We start with a nanobody that sits against a helical face of its target, a DUF465 domain-containing protein, touching it with all three CDR loops and a little framework.

The target sequence: MAEQDERELQAELARLQQEHRDLDAAIDALHQSPAPDLLRLQRLKKRKLLLRDRIAFIEDQITPDIIA

The starting nanobody: QVQLQESGGGLVQAGGSLRLSCTTSGRGLLLMAFSWFRQAPGEEREFVGAITAFRGYTYYADSVKGRFTISRDNAKNTFYLQMNSLKTEDTAVYYCAAEIFSGGSLFDSQEYWGQGTQVTVSS

The two are predicted to dock like this:
């Protein structure tokens, strides 16, 4: 992997990890609402799952599984 | 473009099981997730569940959690919705959707939808 490409992947990973933390906070805030917007909560939970999956994908690109 | 084709719908008695399939076609696509939605007459479309493309993380609506399971067969470009312990309120047209990375941002995605398959649960 070219050093510039890895640096870009590392930067993307950091952005996604921050978004994931922000999403956790937003989901927690909605759960504590007395009348939570269930559609919005569902969308945030789905987005969190997509972030986890994309984070895993980028981590695999940086340190690929060499054992199989 | 991505095309989605649902199959497996039909009539089933309450307490029964049914498996829906969604076959995708298209090349060179960066897939992010597959989802199932449903819509009963006079109702808004309701999210059922999703599975992510890389690690296969799943998320389900509370109304179906524990009864429905999403799985994927990458070799066949197909994903499934296994529906167990069906109730009459599960009666709906079920749609599959694919969320595909569409350009410059990770979250600039395009959703593609199938035509729907009818599931009718009789008491």
């Amino acid at each position: 992997m070219a050093e510039q490409d890895e640096r870009e992947l590392q930067a993307e990973l950091a952005r996604l990890q921050q978004e994931h933390r922000d999403l956790d906070a937003a989901i927690d805030a909605l759960h504590q609402s007395p009348a939570p917007d269930l559609l919005r909560l569902q969308r945030l939970k789905k987005r969190k799952l997509l972030l986890r999956d994309r984070i895993a994908f980028i981590e695999d690109q940086i340190t690929p599984d060499i054992i199989a | 473009q991505v095309q989605l084709q649902e199959s497996g719908g039909g009539l089933v008695q309450a307490g029964g099981s049914l498996r829906l399939s969604c076959t995708t076609s298209g090349r060179g696509l960066l897939l992010m997730a597959f989802s199932w939605f449903r819509q009963a007459p006079g109702e808004e479309r309701e999210f059922v569940g999703a599975i992510t493309a890389f690690r296969g993380y799943t998320y389900y609506a509370d109304s179906v959690k524990g009864r429905f399971t999403i799985s994927r067969d990458n070799a066949k470009n197909t994903f499934y919705l296994q529906m167990n312990s069906l109730k009459t309120e599960d009666t709906a047209v079920y749609y599959c959707a694919a969320e595909i990375f569409s350009g410059g941002s990770l979250f600039d995605s395009q959703e593609y939808w199938g035509q729907g398959t009818q599931v009718t649960v009789s008491s």

Numbering runs sequentially along each chain, not by an antibody scheme. The binder's CDR2 gathers around target Asp53, while its CDR1 and CDR3 both reach target Lys46. Nothing here is measured in a lab: the structures are computed, and each effect is judged from the predicted interface. Every mutant is made from the best binder so far, the parent.

Our first mutant combines Tyr57Gln, Glu99Asn and Glu111Trp. Tyr57 lies against target Arg52 and Asp53, while Glu99 forms a salt bridge with target Lys46, which Glu111 grazes. There is reason to expect that these substitutions make binding much weaker. No reliable pose emerges, though the lost charge pair is a plausible cause.

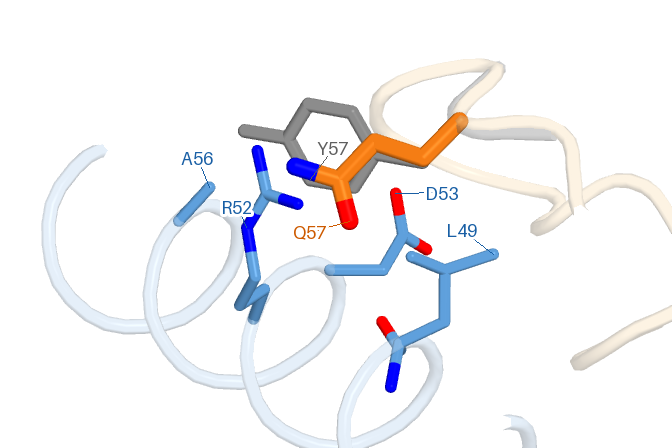
Tyr57Gln laid onto the parent's pose, with the old side chain gray, the new one orange, and target residues including Arg52 and Asp53 blue. Only one of the repeated predictions is pictured each time, with dashes for its possible hydrogen bonds; only those that persist from model to model count as bonds in the text.

Next come Phe54Leu, Gly104Arg and Phe107Glu. Phe54 covers target Ala56, Phe57 and Asp60, Gly104 has no regular partner, and Phe107 meets target Glu19 and Arg47. In the parent, this set seems unfavorable to predicted binding. The mutant's placement is uncertain, so contacts cannot tell us why.

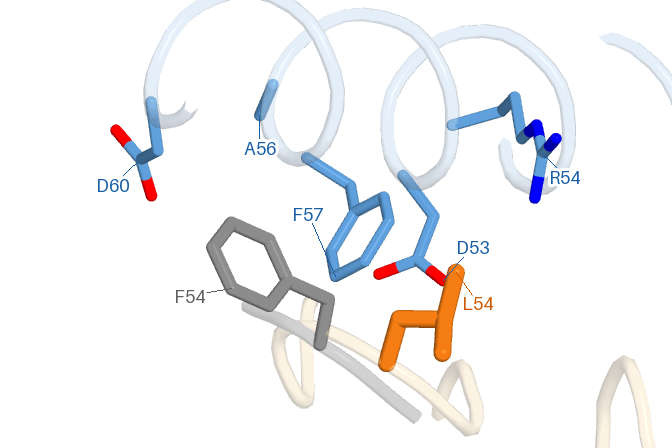
Phe54Leu beside target Ala56, Phe57 and Asp60.

Now take Leu30Tyr with Thr52Arg. Leu30 makes no steady contact, but Thr52 touches target Leu49 and hydrogen-bonds to Asp53. Predicted binding trails the parent's by a wide margin. We get no trustworthy pose; arginine may simply be too long for this spot.

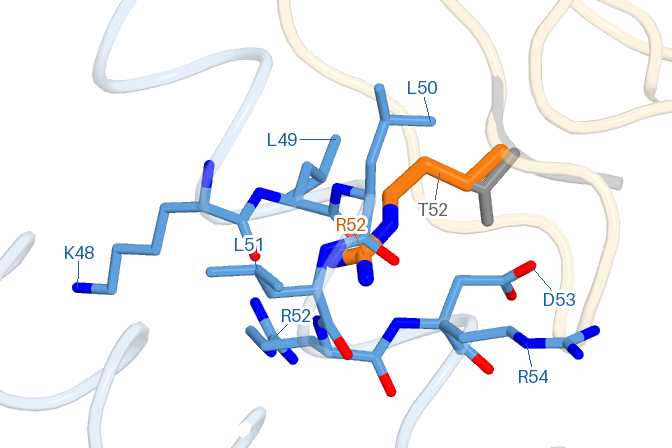
Thr52Arg laid onto the parent's pose, near target Leu49 and Asp53.

Consider Ala53Gly, Phe54Leu and Glu99Leu. Ala53 brushes target Asp53, Phe54 bonds to that residue through its backbone, and Glu99 pairs with target Lys46. Applied to the parent, the trio strongly disfavors modelled binding. The pose is unresolved, and removing the lysine's acidic partner is again a suspect.

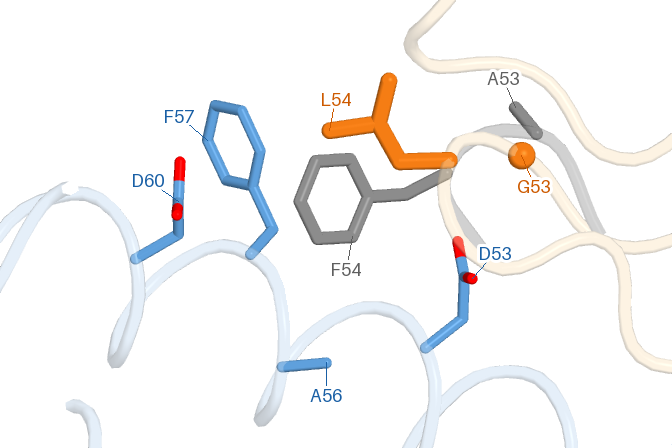
Phe54Leu and Ala53Gly laid onto the parent's pose, by target Asp53 and Phe57.

Another mutant joins Thr52Ser, beside target Asp53, to Leu106Val and Phe107Asn in CDR3. Leu106 rests on target Leu16 and Arg54, and Phe107 on target Glu19 and Arg47. Following these substitutions, predicted binding is enhanced, and this becomes the parent. Ser52 keeps threonine's contacts, Val106 and Asn107 have no steady partners, and binder Phe101 gains target Leu16. Smaller side chains may let CDR3 settle differently, but we cannot credit any single change.

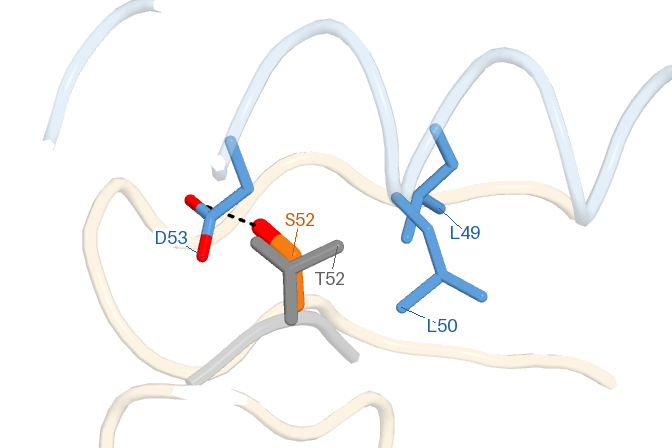
Thr52Ser with target Leu49, Leu50 and Asp53.

Then we have Ala33Leu and Phe101Met. Ala33, in CDR1, touches target Leu50, while Phe101 spreads over target Leu16, Arg47, Leu50, Leu51 and Arg54. There is reason to expect stronger binding, so both carry forward. Leu33 reaches target Lys46 and Leu49, binder Ser52 lets go of that leucine, and Met101 retains only target Arg54. Better hydrophobic filling at position 33 could be contributing.

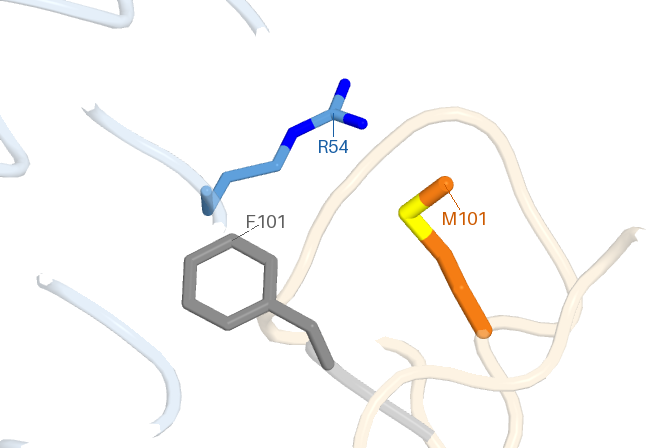
Phe101Met near target Arg54, with the old binder laid onto the new pose.

We turn to Ala53Leu, Tyr59Arg and Val106Met. Ala53's backbone bonds to target Asp53, Tyr59 lies along target Gln42, Lys45 and Leu49, and Val106 now meets target Leu50. The combination seems highly unfavorable to predicted binding. Leu53 loses the backbone bond, and Arg59 puts positive charge beside target Lys45. Those costs may outweigh the broader packing of Met106.

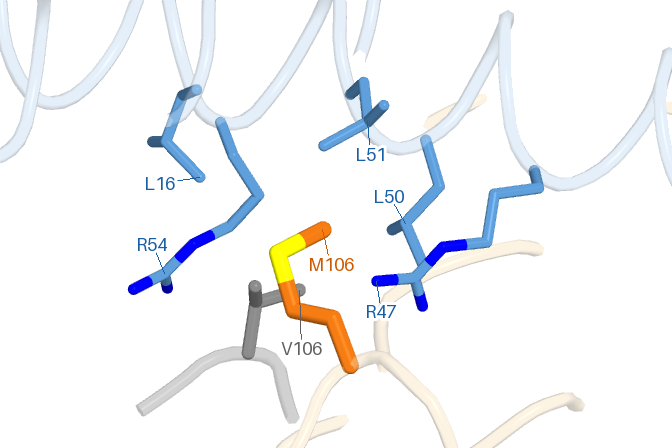
Val106Met among target Leu16, Arg47, Leu50, Leu51 and Arg54.

What about Phe54Lys, Gly56Tyr and Tyr57Glu, all in CDR2? Phe54 covers the patch around target Phe57, Gly56 skims target Asp53, and Tyr57 leans on target Leu49, Arg52 and Asp53. Computed binding falls far behind the parent's. Lys54 and Glu57 do form salt bridges, with target Asp60 and Arg52 respectively, but Tyr56 finds no partner and binder Arg55 sits near the like-charged target Arg52. Perhaps the bridges repay too little of the cost of taking charges out of water.

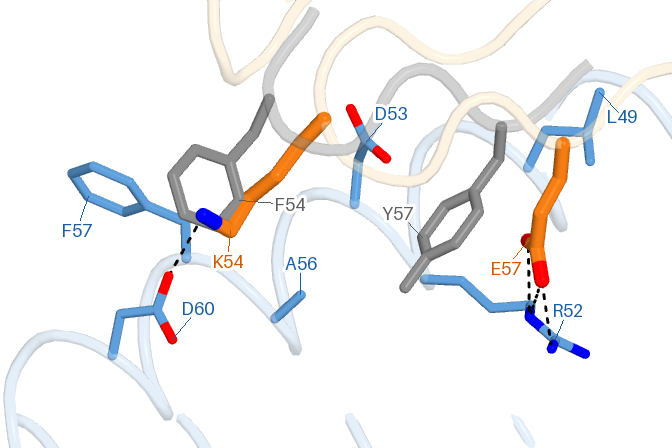
Phe54Lys and Tyr57Glu with target Arg52, Phe57 and Asp60.

Next are Ser52Thr, Phe54Leu and Ile100Val. Ser52 and Phe54's backbone both bond to target Asp53; Ile100 has no stable contact. Applied to the parent, these changes heavily disfavor predicted binding. They look conservative, and without a dependable pose the drop stays unexplained.

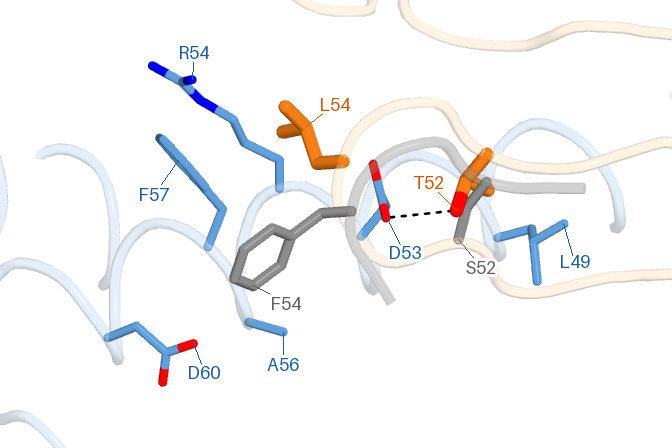
Phe54Leu and Ser52Thr near target Leu49, Asp53 and Phe57.

Now come Ser52Trp, Arg55Glu and Val106Asp. Ser52 and Arg55's backbone hold target Asp53, and Val106 touches target Leu50. Following the substitutions, modelled binding is sharply reduced. No clear pose forms. Tryptophan may crowd its site, and target Asp53 and Asp60 may repel Glu55.

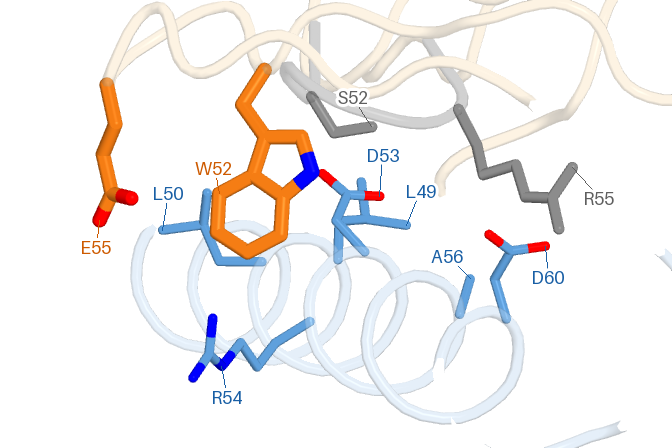
Ser52Trp and Arg55Glu with target Leu49, Asp53 and Asp60.

Take Ser35Asp, Tyr57Phe and Tyr59Phe. Ser35 just reaches target Lys46, while the tyrosines line the target helix from Gln42 to Asp53. We can expect binding to be about as strong as before, and the parent stays. Asp35 gains a salt bridge with target Lys46, binder Glu99 leaves target Leu50, and both rings remain packed. The tyrosine hydroxyls look dispensable, unless opposing effects cancel.

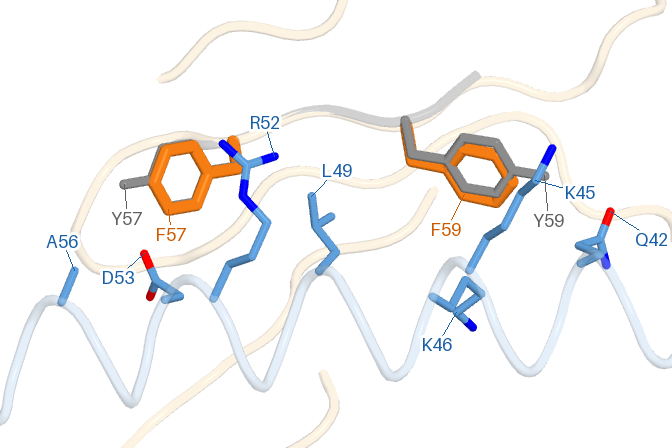
Tyr59Phe and Tyr57Phe along target Gln42, Lys45, Leu49 and Arg52.

Here are Leu33Val, Ser52Thr and Phe54Leu. Leu33 sits against target Lys46 and Leu49, and the other two grip target Asp53. In the parent, this set seems very unfavorable to computed binding. Val33 and binder Tyr57 lose target Leu49, which Thr52 picks up, and Leu54 loses target Ala56 and Asp60. Two salt bridges appear elsewhere, but apparently cannot offset the altered packing.

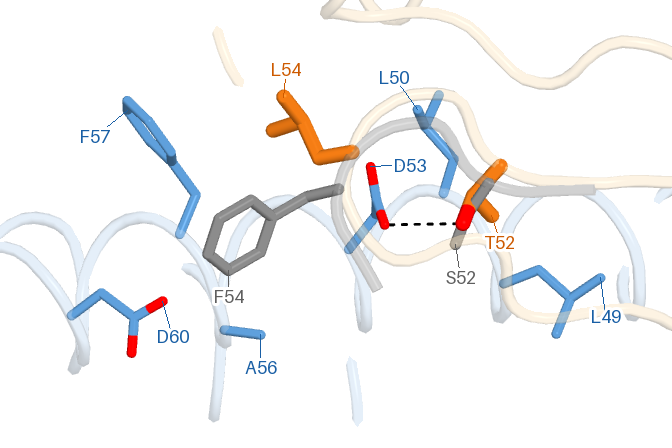
Phe54Leu and Ser52Thr beside target Leu49, Asp53, Ala56 and Phe57.

We move to Ala53Gly, Phe54Leu and Gly104Pro. Ala53 and Phe54 make backbone bonds to target Asp53, and Gly104 grazes target Glu12. Predicted binding surpasses the parent's, and all three carry forward. Both bonds survive, Pro104's backbone bonds to target Arg47, binder Arg55 pairs with target Asp60, and binder Met101 shifts onto target Arg47 and Leu51. Proline may steady CDR3. The same CDR2 pair fared badly alongside Glu99Leu in the starting design, so context appears to matter.

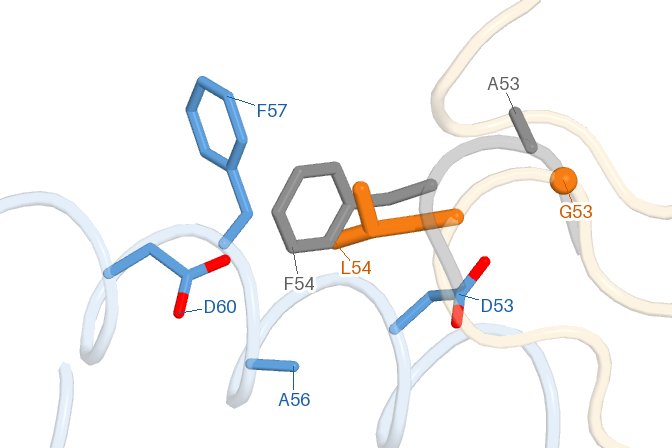
Phe54Leu and Ala53Gly with target Asp53, Ala56, Phe57 and Asp60.

Consider Leu31Val, Ser52Lys and Val106Glu. Leu31 touches target Phe57, Ser52 bonds to target Asp53, and Val106 now nestles against target Arg43, Leu44 and Arg47. Applied to the parent, the set strongly disfavors predicted binding. The pose is uncertain despite seemingly complementary charges, and bulk at binder position 52 is again a possible cause.

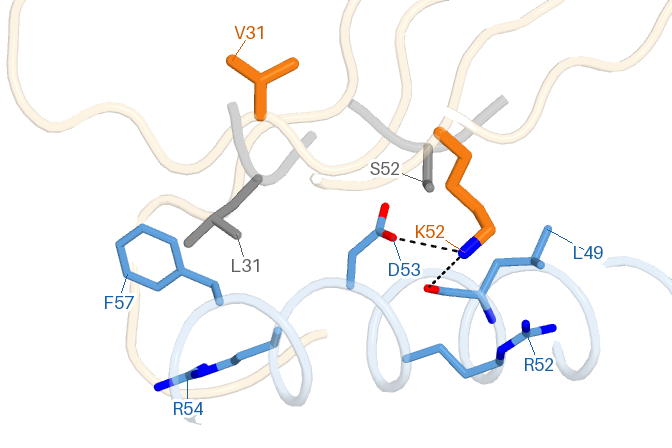
Ser52Lys and Leu31Val near target Asp53 and Phe57.

Then come Leu54Ile, Val106Thr and Asp108Glu. Leu54 contacts target Asp53, Ala56 and Phe57, while Val106 and Asp108 both engage target Arg47. Following these changes, expected binding is greatly reduced. Ile54 loses target Ala56, Thr106 hardly makes contact, and Glu108 disengages. Binder residues 103 to 105 also lose their backbone bonds to target Arg47, suggesting that CDR3 has slipped.

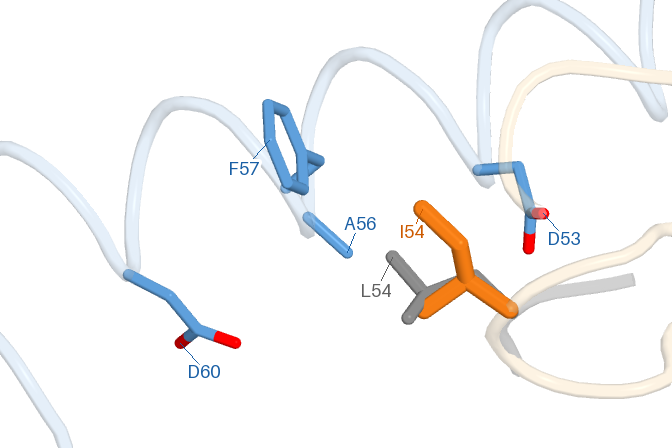
Leu54Ile beside target Asp53, Ala56 and Phe57.

Now take Leu54His, Tyr59Gln and Asn107Glu. Leu54 rests by target Phe57, Tyr59 lies on target Gln42 and Lys45, and Asn107 hydrogen-bonds to target Arg43. There is reason to expect weaker binding. His54 and Gln59 add hydrogen bonds, but Glu107 gives up target Arg43, binder Pro104 loses its bond to target Arg47, and binder Val106 leaves target Leu44. A looser CDR3 may outweigh the gains.

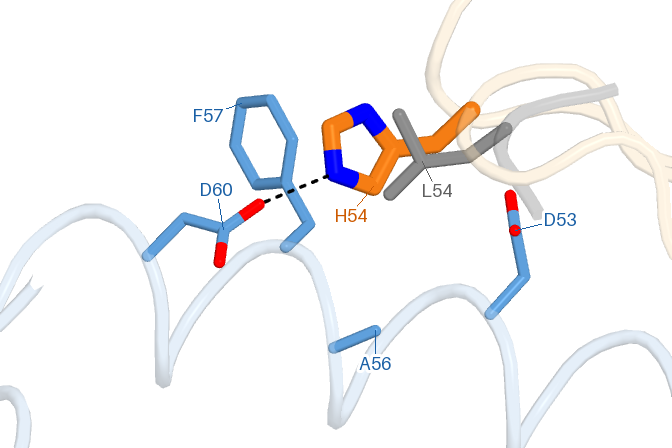
Leu54His with target Asp53, Ala56, Phe57 and Asp60.

The best design therefore carries Ala33Leu, Thr52Ser, Ala53Gly, Phe54Leu, Phe101Met, Gly104Pro, Leu106Val and Phe107Asn. It is predicted to bind far better than the start, with a confidently modelled interface.

Its sequence: QVQLQESGGGLVQAGGSLRLSCTTSGRGLLLMLFSWFRQAPGEEREFVGAISGLRGYTYYADSVKGRFTISRDNAKNTFYLQMNSLKTEDTAVYYCAAEIMSGPSVNDSQEYWGQGTQVTVSS

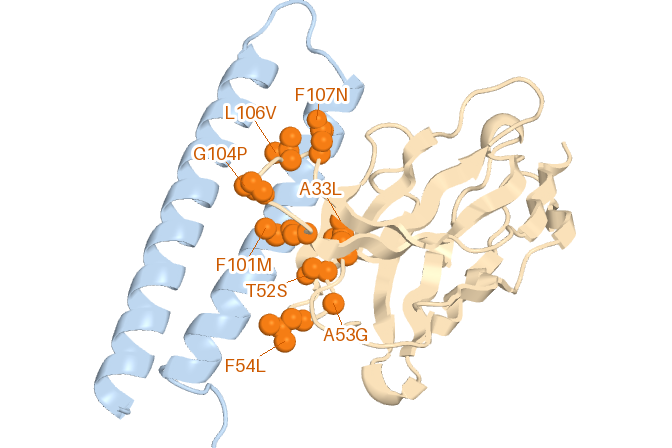
The whole final complex, with the target pale blue, the binder pale orange, and side chains that differ from the start as orange spheres.

So what does this target want? The predictions favor a CDR2 that surrounds target Asp53 with hydrogen bonds, from a small Ser52 and the backbone of binder residues 53 to 55. They favor binder leucines at 30, 31 and 54 against target Phe57, hydrophobic side chains at 33 and 101 around target Leu50, and aromatic rings at binder positions 57 and 59. Binder Glu99 answers target Lys46, and binder Arg55 answers target Asp60. In CDR3, they favor a backbone wrapped around target Arg47, with Pro104, a compact nonpolar Val106, and Asn107 bonded to target Arg43.

Because substitutions always come in groups, the cautions are inferences: avoid bulk at binder positions 52 and 53, positive charge at 59, loss of the acid at 99, and new polar contacts bought at the expense of packing or backbone hydrogen bonds.